# An antibody Fv against a transcriptional regulator

Target, a transcriptional regulator: MSKPTDEEIIQVLRDHGNCMTYVVTHWLRDNYKGIKTNYVLRRLKKLEVEGKVKRVKSSYAVQICWEVVQ

Starting Fv, numbered sequentially along its heavy (HC) and light (LC) chains: VH: EVQLVQSGAEVKKPGASVKVSCKASGYDIEDHNIHWVRQAPGQGLEWIGGIDPLLGDKKYRQKFQGRVTMTADTSTSTVYMELSSLRSEDTAVYYCARFPEEITPWSNPEDVYVWGQGTLVTVSS VL: DVQVTQSPSSLSASVGDRVTITCRSSQSLVLFNDINLLSWYLHKPGKAPQLLIYEGSNRASGVPDRFSGSGSGTDFTLTISSLQPEDFATYYCMQILVYPFTFGQGTKVEIK

Modelled complex:
Amino acid sequence: MSKPTDEEIIQVLRDHGNCMTYVVTHWLRDNYKGIKTNYVLRRLKKLEVEGKVKRVKSSYAVQICWEVVQ
Amino acid sequence: EVQLVQSGAEVKKPGASVKVSCKASGYDIEDHNIHWVRQAPGQGLEWIGGIDPLLGDKKYRQKFQGRVTMTADTSTSTVYMELSSLRSEDTAVYYCARFPEEITPWSNPEDVYVWGQGTLVTVSS
Amino acid sequence: DVQVTQSPSSLSASVGDRVTITCRSSQSLVLFNDINLLSWYLHKPGKAPQLLIYEGSNRASGVPDRFSGSGSGTDFTLTISSLQPEDFATYYCMQILVYPFTFGQGTKVEIK
């Protein structure tokens, strides 16, 4: 099974609202049964560098919650 | 095999700076944060701070704020911790380490935990 | 800051003894799906800390089953069911829920 595209990752956030990384991964596992949360986290961080997503502010060191920029 | 290999022991005088390196192998260093922990003689373990090598974001324990600088060089897979204005109480073994960044019900977070071998920094007059 | 307090600070025990070390956090360490962001380490001079228990109760690979972690929220326990000569070390709990990450003060286990 191939890996989700960055647009599919962004679409999860559009469809389901702000999600923690493992929740995004949960939704993607419907079509990508082998997908790992670490992979999704790395893509979300790269999308953050590109300005396409950002983190919801939190004091926690883990459980990063993401939102689409715009 | 994932490894964190640190630079060798250092002896410094009070007021100097020290820069300890932590070279990662077996993974892309952009994939995980690197943290620094120290232990002074007769003392417990103390977290100093951490860096995200992908984003360049840093977090420092407040008592080190202003004296510590963490940097990453992704081309050499190496993270650095620099501690300035050294004092005798900065004598310690310094470790780099990985810790989990996310909770994941579908993976084993145990695999994220990795420690470097430690670097002794001695500050003496 | 989250304070993590270990008890006792030291103990002496014989080979074969059951050893219990406690760790109390000033703030709950449990997250949404019952995951406790507390780990236990064994530390010997001249060596890196060795992960024993992660997420409160999960034993790391290669760690003997005489080591177990229990507790949730603010109160955590490391148990060594039958102390062995190689278990003579200092033990630390650590929380990674919030920055700054904090360790307990350590428990030195001395084998008589």
């Amino acid at each position: 099974m191939s890996k989700p595209t960055d647009e599919e990752i962004i679409q999860v956030l559009r469809d389901h609202g702000n999600c923690m990384t493992y929740v995004v991964t949960h939704w993607l596992r419907d079509n990508y049964k082998g997908i790992k949360t670490n992979y999704v986290l790395r893509r979300l961080k790269k999308l953050e560098v590109e300005g396409k997503v950002k983190r919801v502010k939190s004091s926690y060191a883990v459980q990063i919650c993401w939102e689409v920029v715009q | 095999e994932v490894q964190l290999v640190q630079s060798g022991a250092e002896v410094k005088k009070p007021g100097a700076s020290v820069k300890v390196s932590c070279k990662a192998s077996g993974y892309d260093i952009e994939d995980h944060n690197i943290h620094w922990v120290r232990q002074a003689p007769g003392q417990g373990l103390e977290w100093i701070g951490g860096i995200d090598p992908l984003l360049g974001d840093k977090k420092y324990r407040q008592k080190f704020q202003g004296r510590v600088t963490m940097t990453a060089d992704t081309s050499t897979s190496t993270v650095y911790m620099e501690l300035s204005s050294l004092r005798s109480e900065d004598t310690a073994v310094y470790y780099c380490a990985r810790f989990p960044e996310e909770i994941t019900p579908w993976s084993n977070p145990e695999d994220v935990y990795v420690w470097g071998q430690g670097t002794l920094v001695t500050v003496s007059s | 800051d989250v304070q993590v307090t270990q008890s006792p600070s030291s103990l002496s025990a014989s080979v074969g003894d059951r050893v219990t070390i406690t760790c109390r956090s000033s703030q709950s360490l449990v997250l949404f799906n019952d995951i406790n962001l507390l780990s236990w380490y064994l530390h010997k001079p001249g060596k890196a800390p060795q992960l024993l228990i992660y997420e409160g109760s999960n034993r790391a690979s290669g760690v003997p089953d005489r080591f177990s972690g229990s507790g949730s929220g603010t109160d955590f326990t490391l148990t060594i069911s039958s102390l062995q000569p190689e278990d003579f070390a200092t033990y630390y709990c650590m929380q990674i829920l919030v920055y700054p990450f904090t360790f307990g003060q350590g428990t030195k286990v001395e084998i008589k």

The structures and effects described here are computed predictions that no measurement has confirmed.

## The basic helix and the heavy-chain loops

Introduced into the starting design, the first template, HC Leu54Lys/HC Leu55Asp/LC Tyr99Asn produces a large predicted loss in binding. In the template, HC Leu54 rests against target Lys45 and Lys46, HC Leu55 against target Val49, and LC Tyr99 against target Ala61. The variant cannot be placed reliably. Making three packing residues polar, with a new positive charge beside two lysines, is a plausible cause.

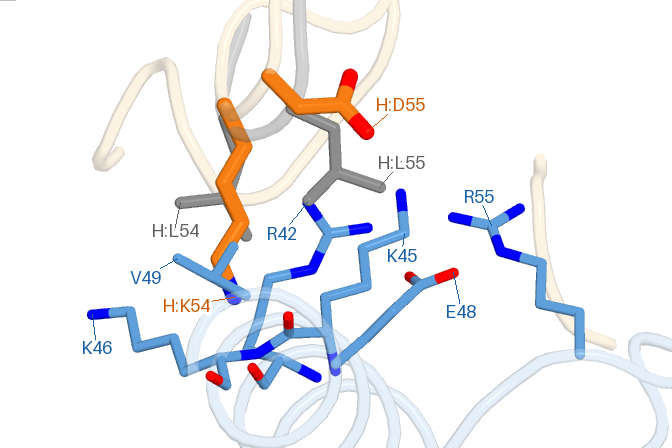
HC Leu54Lys/HC Leu55Asp overlaid on the template's pose near target Lys45, Lys46 and Val49, with old side chains gray, new ones orange and target residues blue. Only one of the repeated predictions is pictured each time, with dashes for its possible hydrogen bonds; the text follows the consensus of the predictions, so the two can differ.

With HC Leu54Glu, predicted affinity goes down. The glutamate forms a salt bridge with target Lys46 but gives up the leucine's contact with target Lys45. Among other shifts, HC Glu102 loses its hydrogen bond to the backbone of target Ile64. Covering the lysines' hydrocarbon stems may be worth more here than pairing with one charged tip.

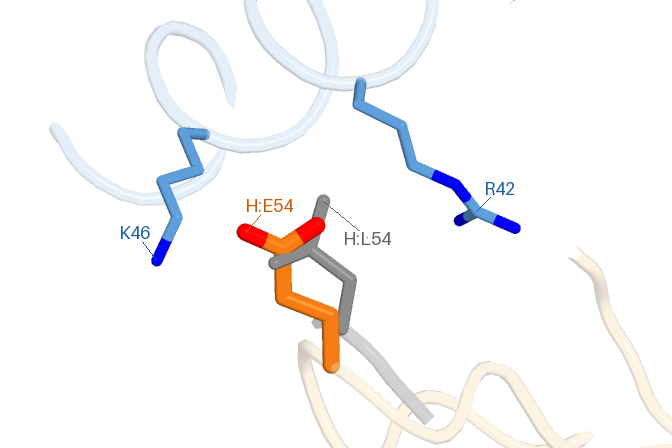
HC Leu54Glu beside target Arg42 and Lys46, with the old binder overlaid on the new pose.

As for HC Glu30Asp/HC Glu102Val/HC Ile103Phe, the Fv is expected to end up binding worse. HC Val102 touches target Thr37 but cannot make the glutamate's hydrogen bonds to target Thr21 and Ile64, which may contribute to the loss. HC residue 103 moves from target Gln63 to Val62, while HC residue 30 stays peripheral.

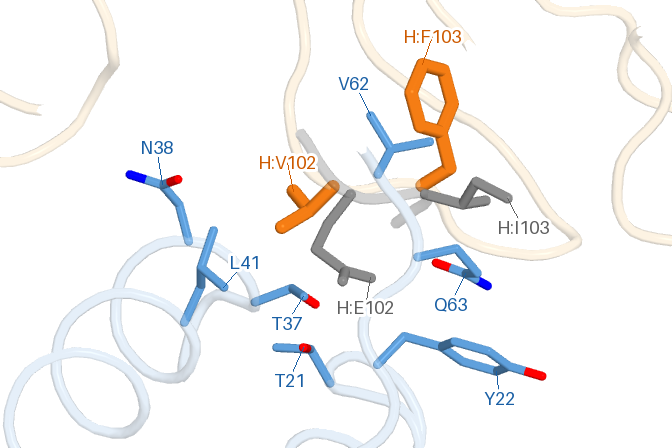
HC Glu102Val/HC Ile103Phe with target Thr21, Thr37, Val62 and Gln63.

## Aromatic contacts and their charged neighbors

The short version for LC Phe32Trp is likely better binding. The phenylalanine only grazes target Tyr22 and Gln63, whereas the larger indole lies against target Met20 and Tyr60, probably burying more nonpolar surface. Nearby, HC Ile103 trades packing against target Gln63 for a hydrogen bond from its backbone. This variant becomes the template.

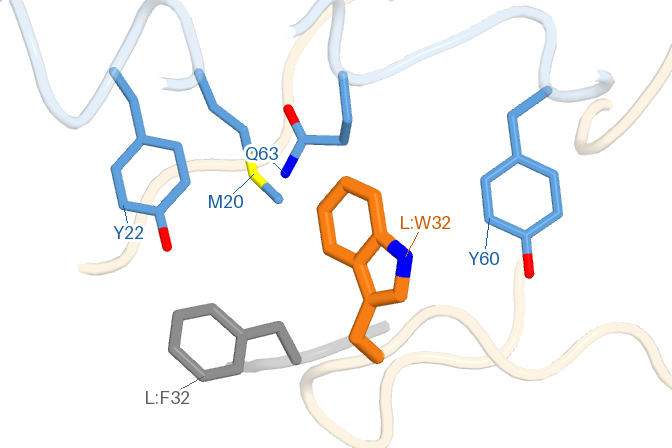
LC Phe32Trp among target Met20, Tyr22, Tyr60 and Gln63.

In the calculations, HC Leu54Glu/HC Trp106Asn/LC Phe101Val is predicted to weaken binding greatly. In the template, HC Trp106 spans target Tyr22, Thr25, His26 and Arg29, HC Leu54 covers target Arg42, Lys45 and Lys46, and LC Phe101 meets target Ala61. No dependable pose emerges, perhaps because three separate patches lose hydrophobic bulk at once.

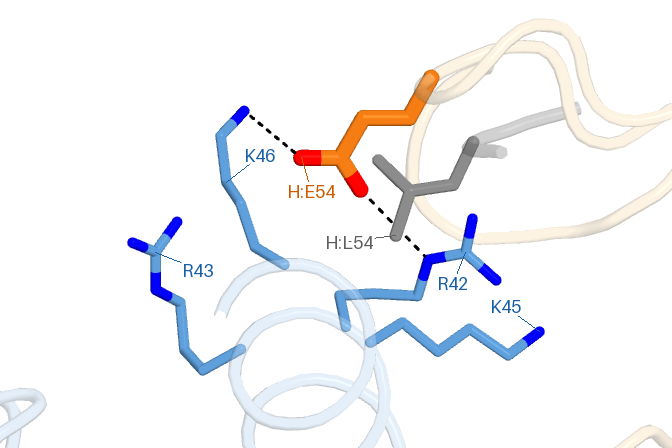
HC Leu54Glu with target Arg42, Arg43, Lys45 and Lys46.

For HC Asp31Thr, the computed consequence for complex formation is a loss. The aspartate forms a salt bridge with target Arg42, while the neutral threonine merely leans on target Asn38 and Arg42. Since this change comes alone, it suggests that charge matters more than packing at this position.

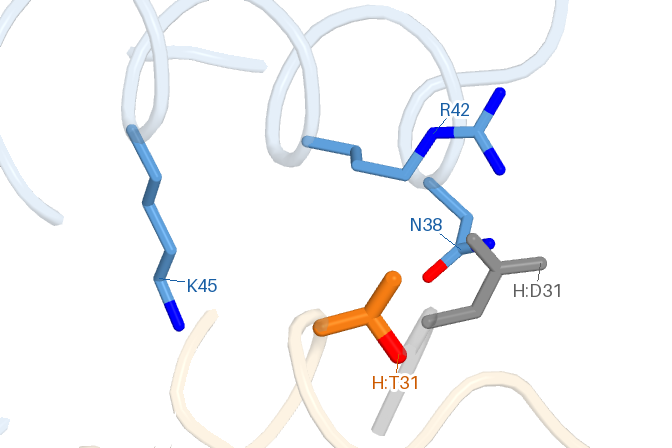
HC Asp31Thr with target Asn38, Arg42 and Lys45.

Placed in the template, HC Leu54Trp/HC Glu101Trp/HC Trp106Glu produces a large loss in modelled binding. HC Trp54 retains only target Lys45 of the leucine's three partners. HC Trp101 reaches target Leu41 and Ile64 but forfeits the salt bridge to target Lys45. HC Glu106 replaces broad aromatic packing with an ion pair to target Arg29. The new contacts apparently fail to repay the old.

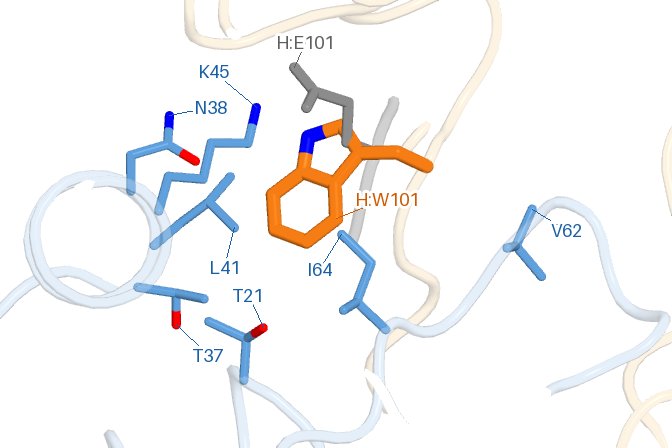
HC Glu101Trp with target Leu41, Lys45 and Ile64.

With HC Ile103Leu/HC Trp106Asn/LC Trp32Thr, predicted affinity drops steeply. Neither small polar residue keeps a stable hold on the target where a tryptophan lay, and HC Pro105 leaves target Tyr22. HC Leu103 packs against target Gln63 in place of a backbone hydrogen bond. Losing both indoles is the likeliest cause, though their shares cannot be separated.

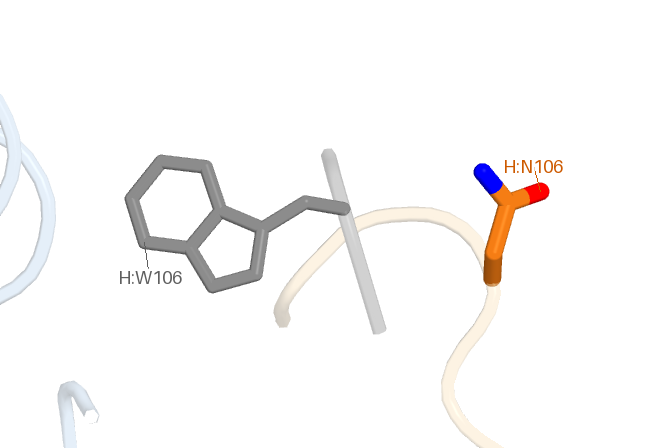
HC Trp106Asn, with the old binder overlaid on the new pose and no target residue drawn.

## The margins of the interface

As for HC Asn33Ser, the Fv ends up with weaker predicted binding. The asparagine just brushes target Lys45, and the shorter serine has no lasting target contact. So small a difference does not readily explain the result.

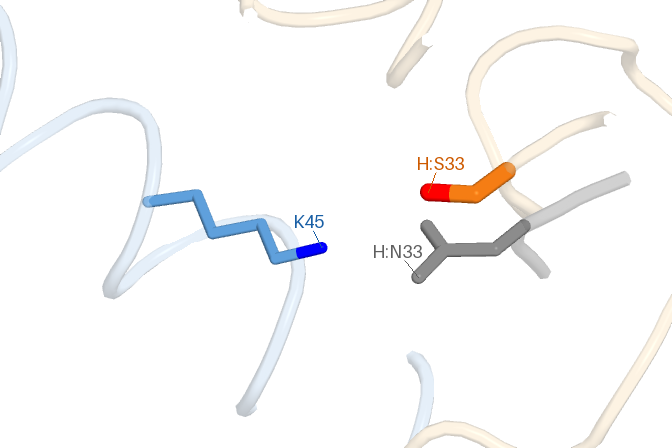
HC Asn33Ser with target Lys45.

In short, HC Asn33Pro/LC Trp32Phe/LC Tyr99Val is expected to bind better. HC Pro33 is as marginal to target Lys45 as the asparagine was. LC residue 32, a phenylalanine again, leaves target Met20 and Tyr60 for Tyr22, and LC Val99 loses most of the tyrosine's contact with target Ala61. Elsewhere, HC Glu101 and HC Glu102 settle against target Ile64. Proline may favor a useful loop shape, but this step does not isolate it. All three changes enter the template.

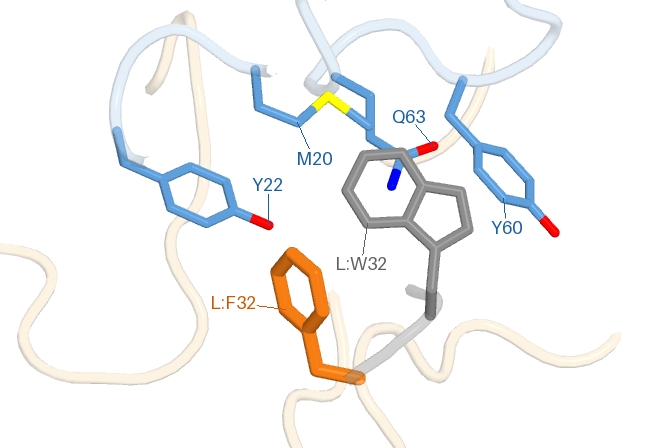
LC Trp32Phe among target Met20, Tyr22, Tyr60 and Gln63.

## The target's Tyr60 loop and its surroundings

The calculations predict that HC Pro105Ile/LC Leu31His/LC Leu97Trp weakens binding sharply. In the template, both leucines lie against target Tyr60, LC Leu97 shares a backbone hydrogen bond with target Ala61, and HC Pro105 touches target Tyr22. The variant has no trustworthy pose, so crowding of the target loop by the new rings is only a conjecture.

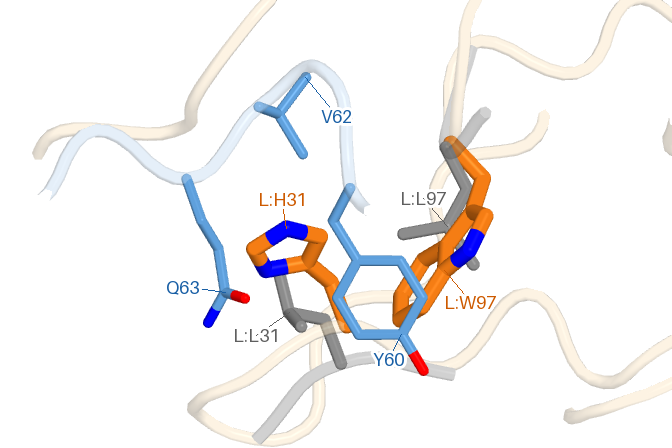
LC Leu31His/LC Leu97Trp overlaid on the template's pose, with target Tyr60, Val62 and Gln63.

The predicted consequence of HC Asp52Thr/HC Glu102Tyr/LC Leu97Glu for complex formation is a large loss. The changes replace the residues that pair with target Lys45, hydrogen-bond to target Thr21 and cover target Tyr60, respectively. The new arrangement is too uncertain to show which matters most.

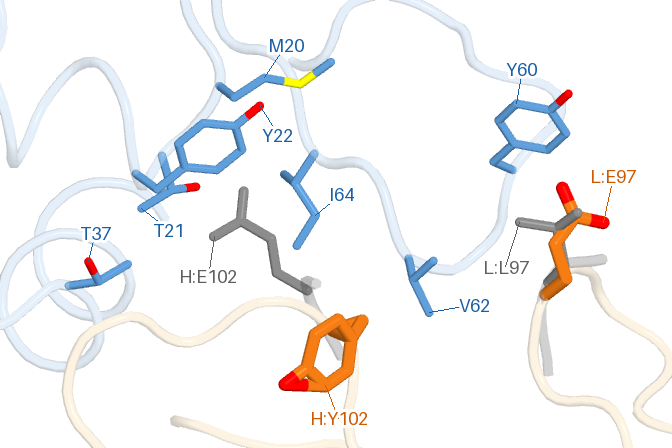
HC Glu102Tyr/LC Leu97Glu overlaid on the template's pose, with target Thr21, Tyr60 and Ile64.

Introduced into the template, HC Leu55Thr/LC Asn33Glu/LC Leu37Ile produces a predicted gain in binding. HC Thr55 keeps target Lys45 and exchanges target Glu48 for Val49. LC Ile37 stays on target Val62, now joined by LC Ile96, while LC residue 33 has no steady partner before or after. A closer fit around target Val62 may help, as may long-range attraction between the added acid and the basic target. All three changes are carried forward.

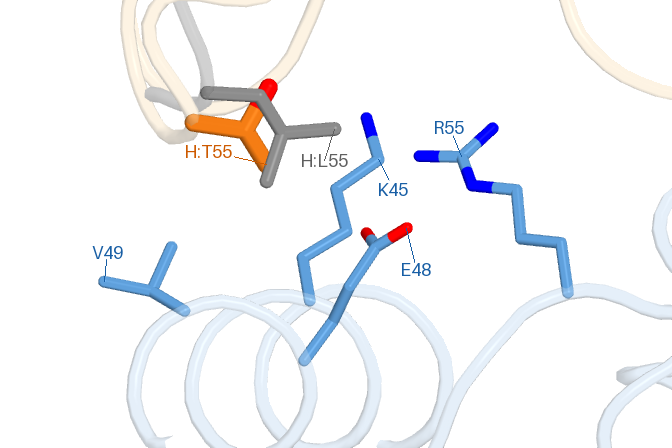
HC Leu55Thr with target Lys45, Glu48, Val49 and Arg55.

With HC Asp52Trp/HC Ile103Trp/LC Ile96Ala, computed affinity falls a long way. The template's salt bridge from HC Asp52 to target Lys45 disappears, as does the packing of both isoleucines against target Val62. The Fv sits differently, with HC Trp52 on target Val62 and Gln63, HC Trp103 on target Tyr22, and LC Ala96 disengaged. The original fit probably cannot absorb such changes in size and charge.

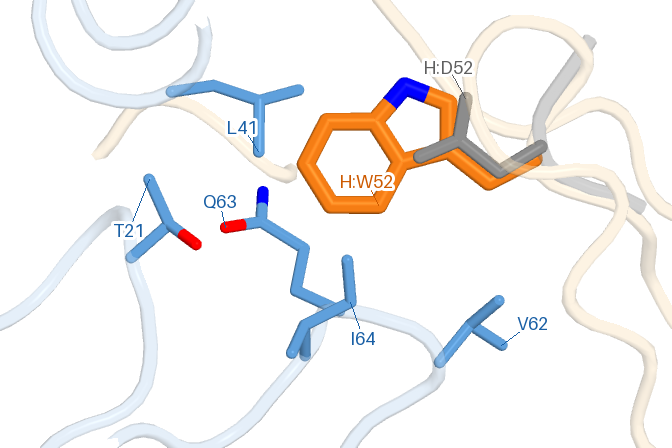
HC Asp52Trp near target Val62, Gln63 and Ile64, with the old binder overlaid on the new pose.

## The third loop of each antibody chain

As for HC Glu101Phe/HC Glu102Met/LC Ile37Leu, the Fv is predicted to bind far worse. The glutamates' salt bridge to target Lys45 and hydrogen bond to target Thr21 are gone. In an altered pose, HC Phe101 meets target Met20 and Tyr60, HC Met102 skims target Tyr22 and Val23, and LC Leu37 is off target Val62. Earlier templates tolerate that leucine, so suspicion falls on the loss of the acids, whose polar contacts may orient the Fv.

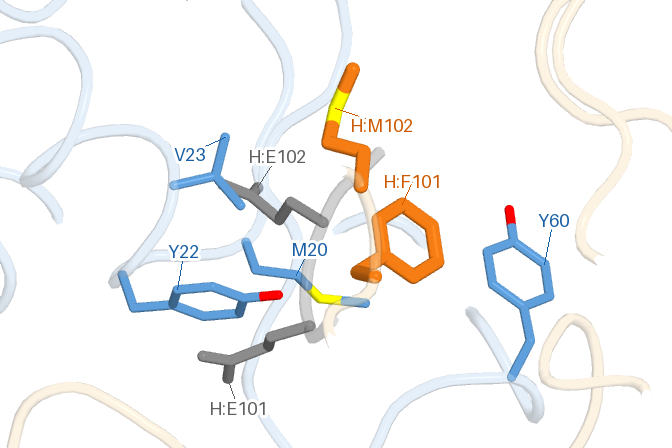
HC Glu101Phe/HC Glu102Met near target Met20, Tyr22, Val23 and Tyr60, with the old binder overlaid on the new pose.

The short version for HC Asp28Tyr/HC Glu102Tyr/LC Phe32Tyr is little expected change in binding. Target Arg42 loses its salt bridges to HC Asp28 and HC Glu30. HC Tyr102 leaves target Thr21 and Ile64 to lie along target Thr37, Asn38 and Leu41, hydrogen-bonding to the asparagine. LC Tyr32 keeps target Tyr22 and adds a hydrogen bond to target Gln63. Gains and losses may cancel, and the template stays as it is.

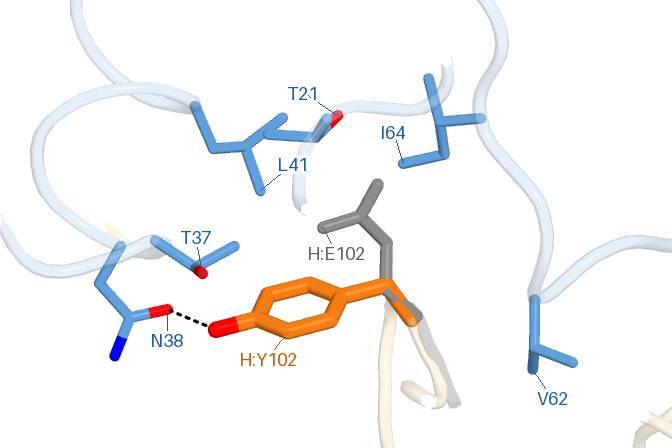
HC Glu102Tyr with target Thr21, Thr37, Asn38 and Leu41.

In the calculations, LC Val99Tyr leaves predicted binding about the same. The tyrosine restores fuller contact with target Ala61, and LC Val98 regains target Tyr60, but this extra packing seems to count for little. The template keeps its valine.

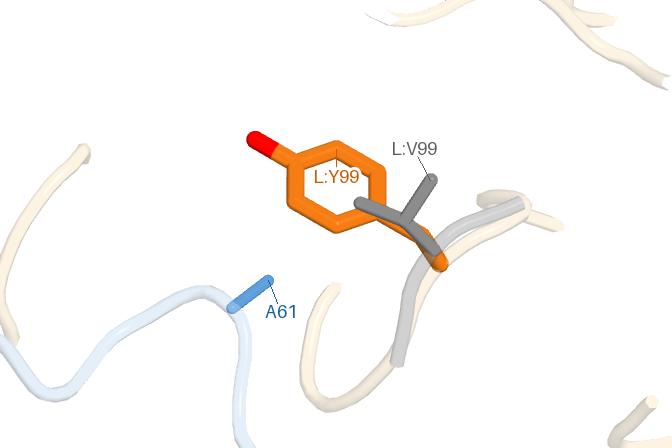
LC Val99Tyr with target Ala61.

## The interface as a whole

The best design carries HC Asn33Pro/HC Leu55Thr/LC Asn33Glu/LC Leu37Ile/LC Tyr99Val and is predicted to bind far better than the start.

Its sequence: VH: EVQLVQSGAEVKKPGASVKVSCKASGYDIEDHPIHWVRQAPGQGLEWIGGIDPLTGDKKYRQKFQGRVTMTADTSTSTVYMELSSLRSEDTAVYYCARFPEEITPWSNPEDVYVWGQGTLVTVSS VL: DVQVTQSPSSLSASVGDRVTITCRSSQSLVLFEDINILSWYLHKPGKAPQLLIYEGSNRASGVPDRFSGSGSGTDFTLTISSLQPEDFATYYCMQILVVPFTFGQGTKVEIK

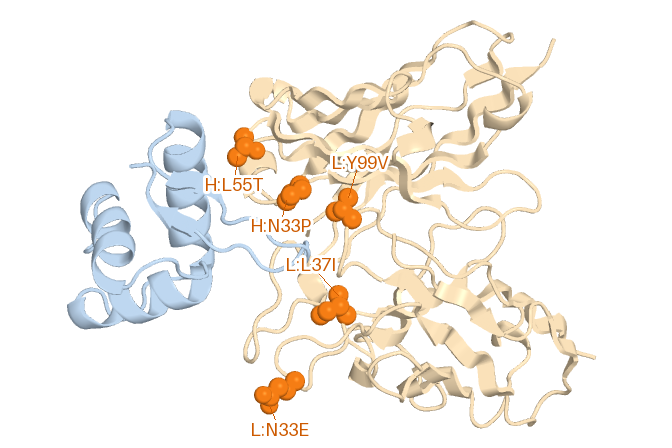
The final complex, with the target pale blue, the Fv pale orange and side chains that differ from the start as orange spheres.

At the target's basic helix, the predictions favor a mix of charge and nonpolar cover. HC Asp31 pairs with target Arg42, supported by HC Asp28 and HC Glu30, while HC Asp52 and HC Glu101 pair with target Lys45. Beside them, HC position 54 does better with leucine than with another acid.

Around target Tyr22, they favor aromatic side chains at HC position 106 and LC position 32. Along the target loop from Tyr60 to Ile64, they favor medium-sized aliphatic residues at LC positions 31, 37, 96 and 97 and HC position 103, with backbone hydrogen bonds to target Ala61 and Val62. HC position 102 appears to suit a side chain that both packs and hydrogen-bonds, whereas LC position 99 accepts valine or tyrosine.

The predictions argue against removing the acids that meet target Lys45, replacing HC Trp106 with a smaller polar residue, or putting bulky rings at the aliphatic sites. Most of these preferences rest on grouped changes, so they are firmer for each patch than for any one residue.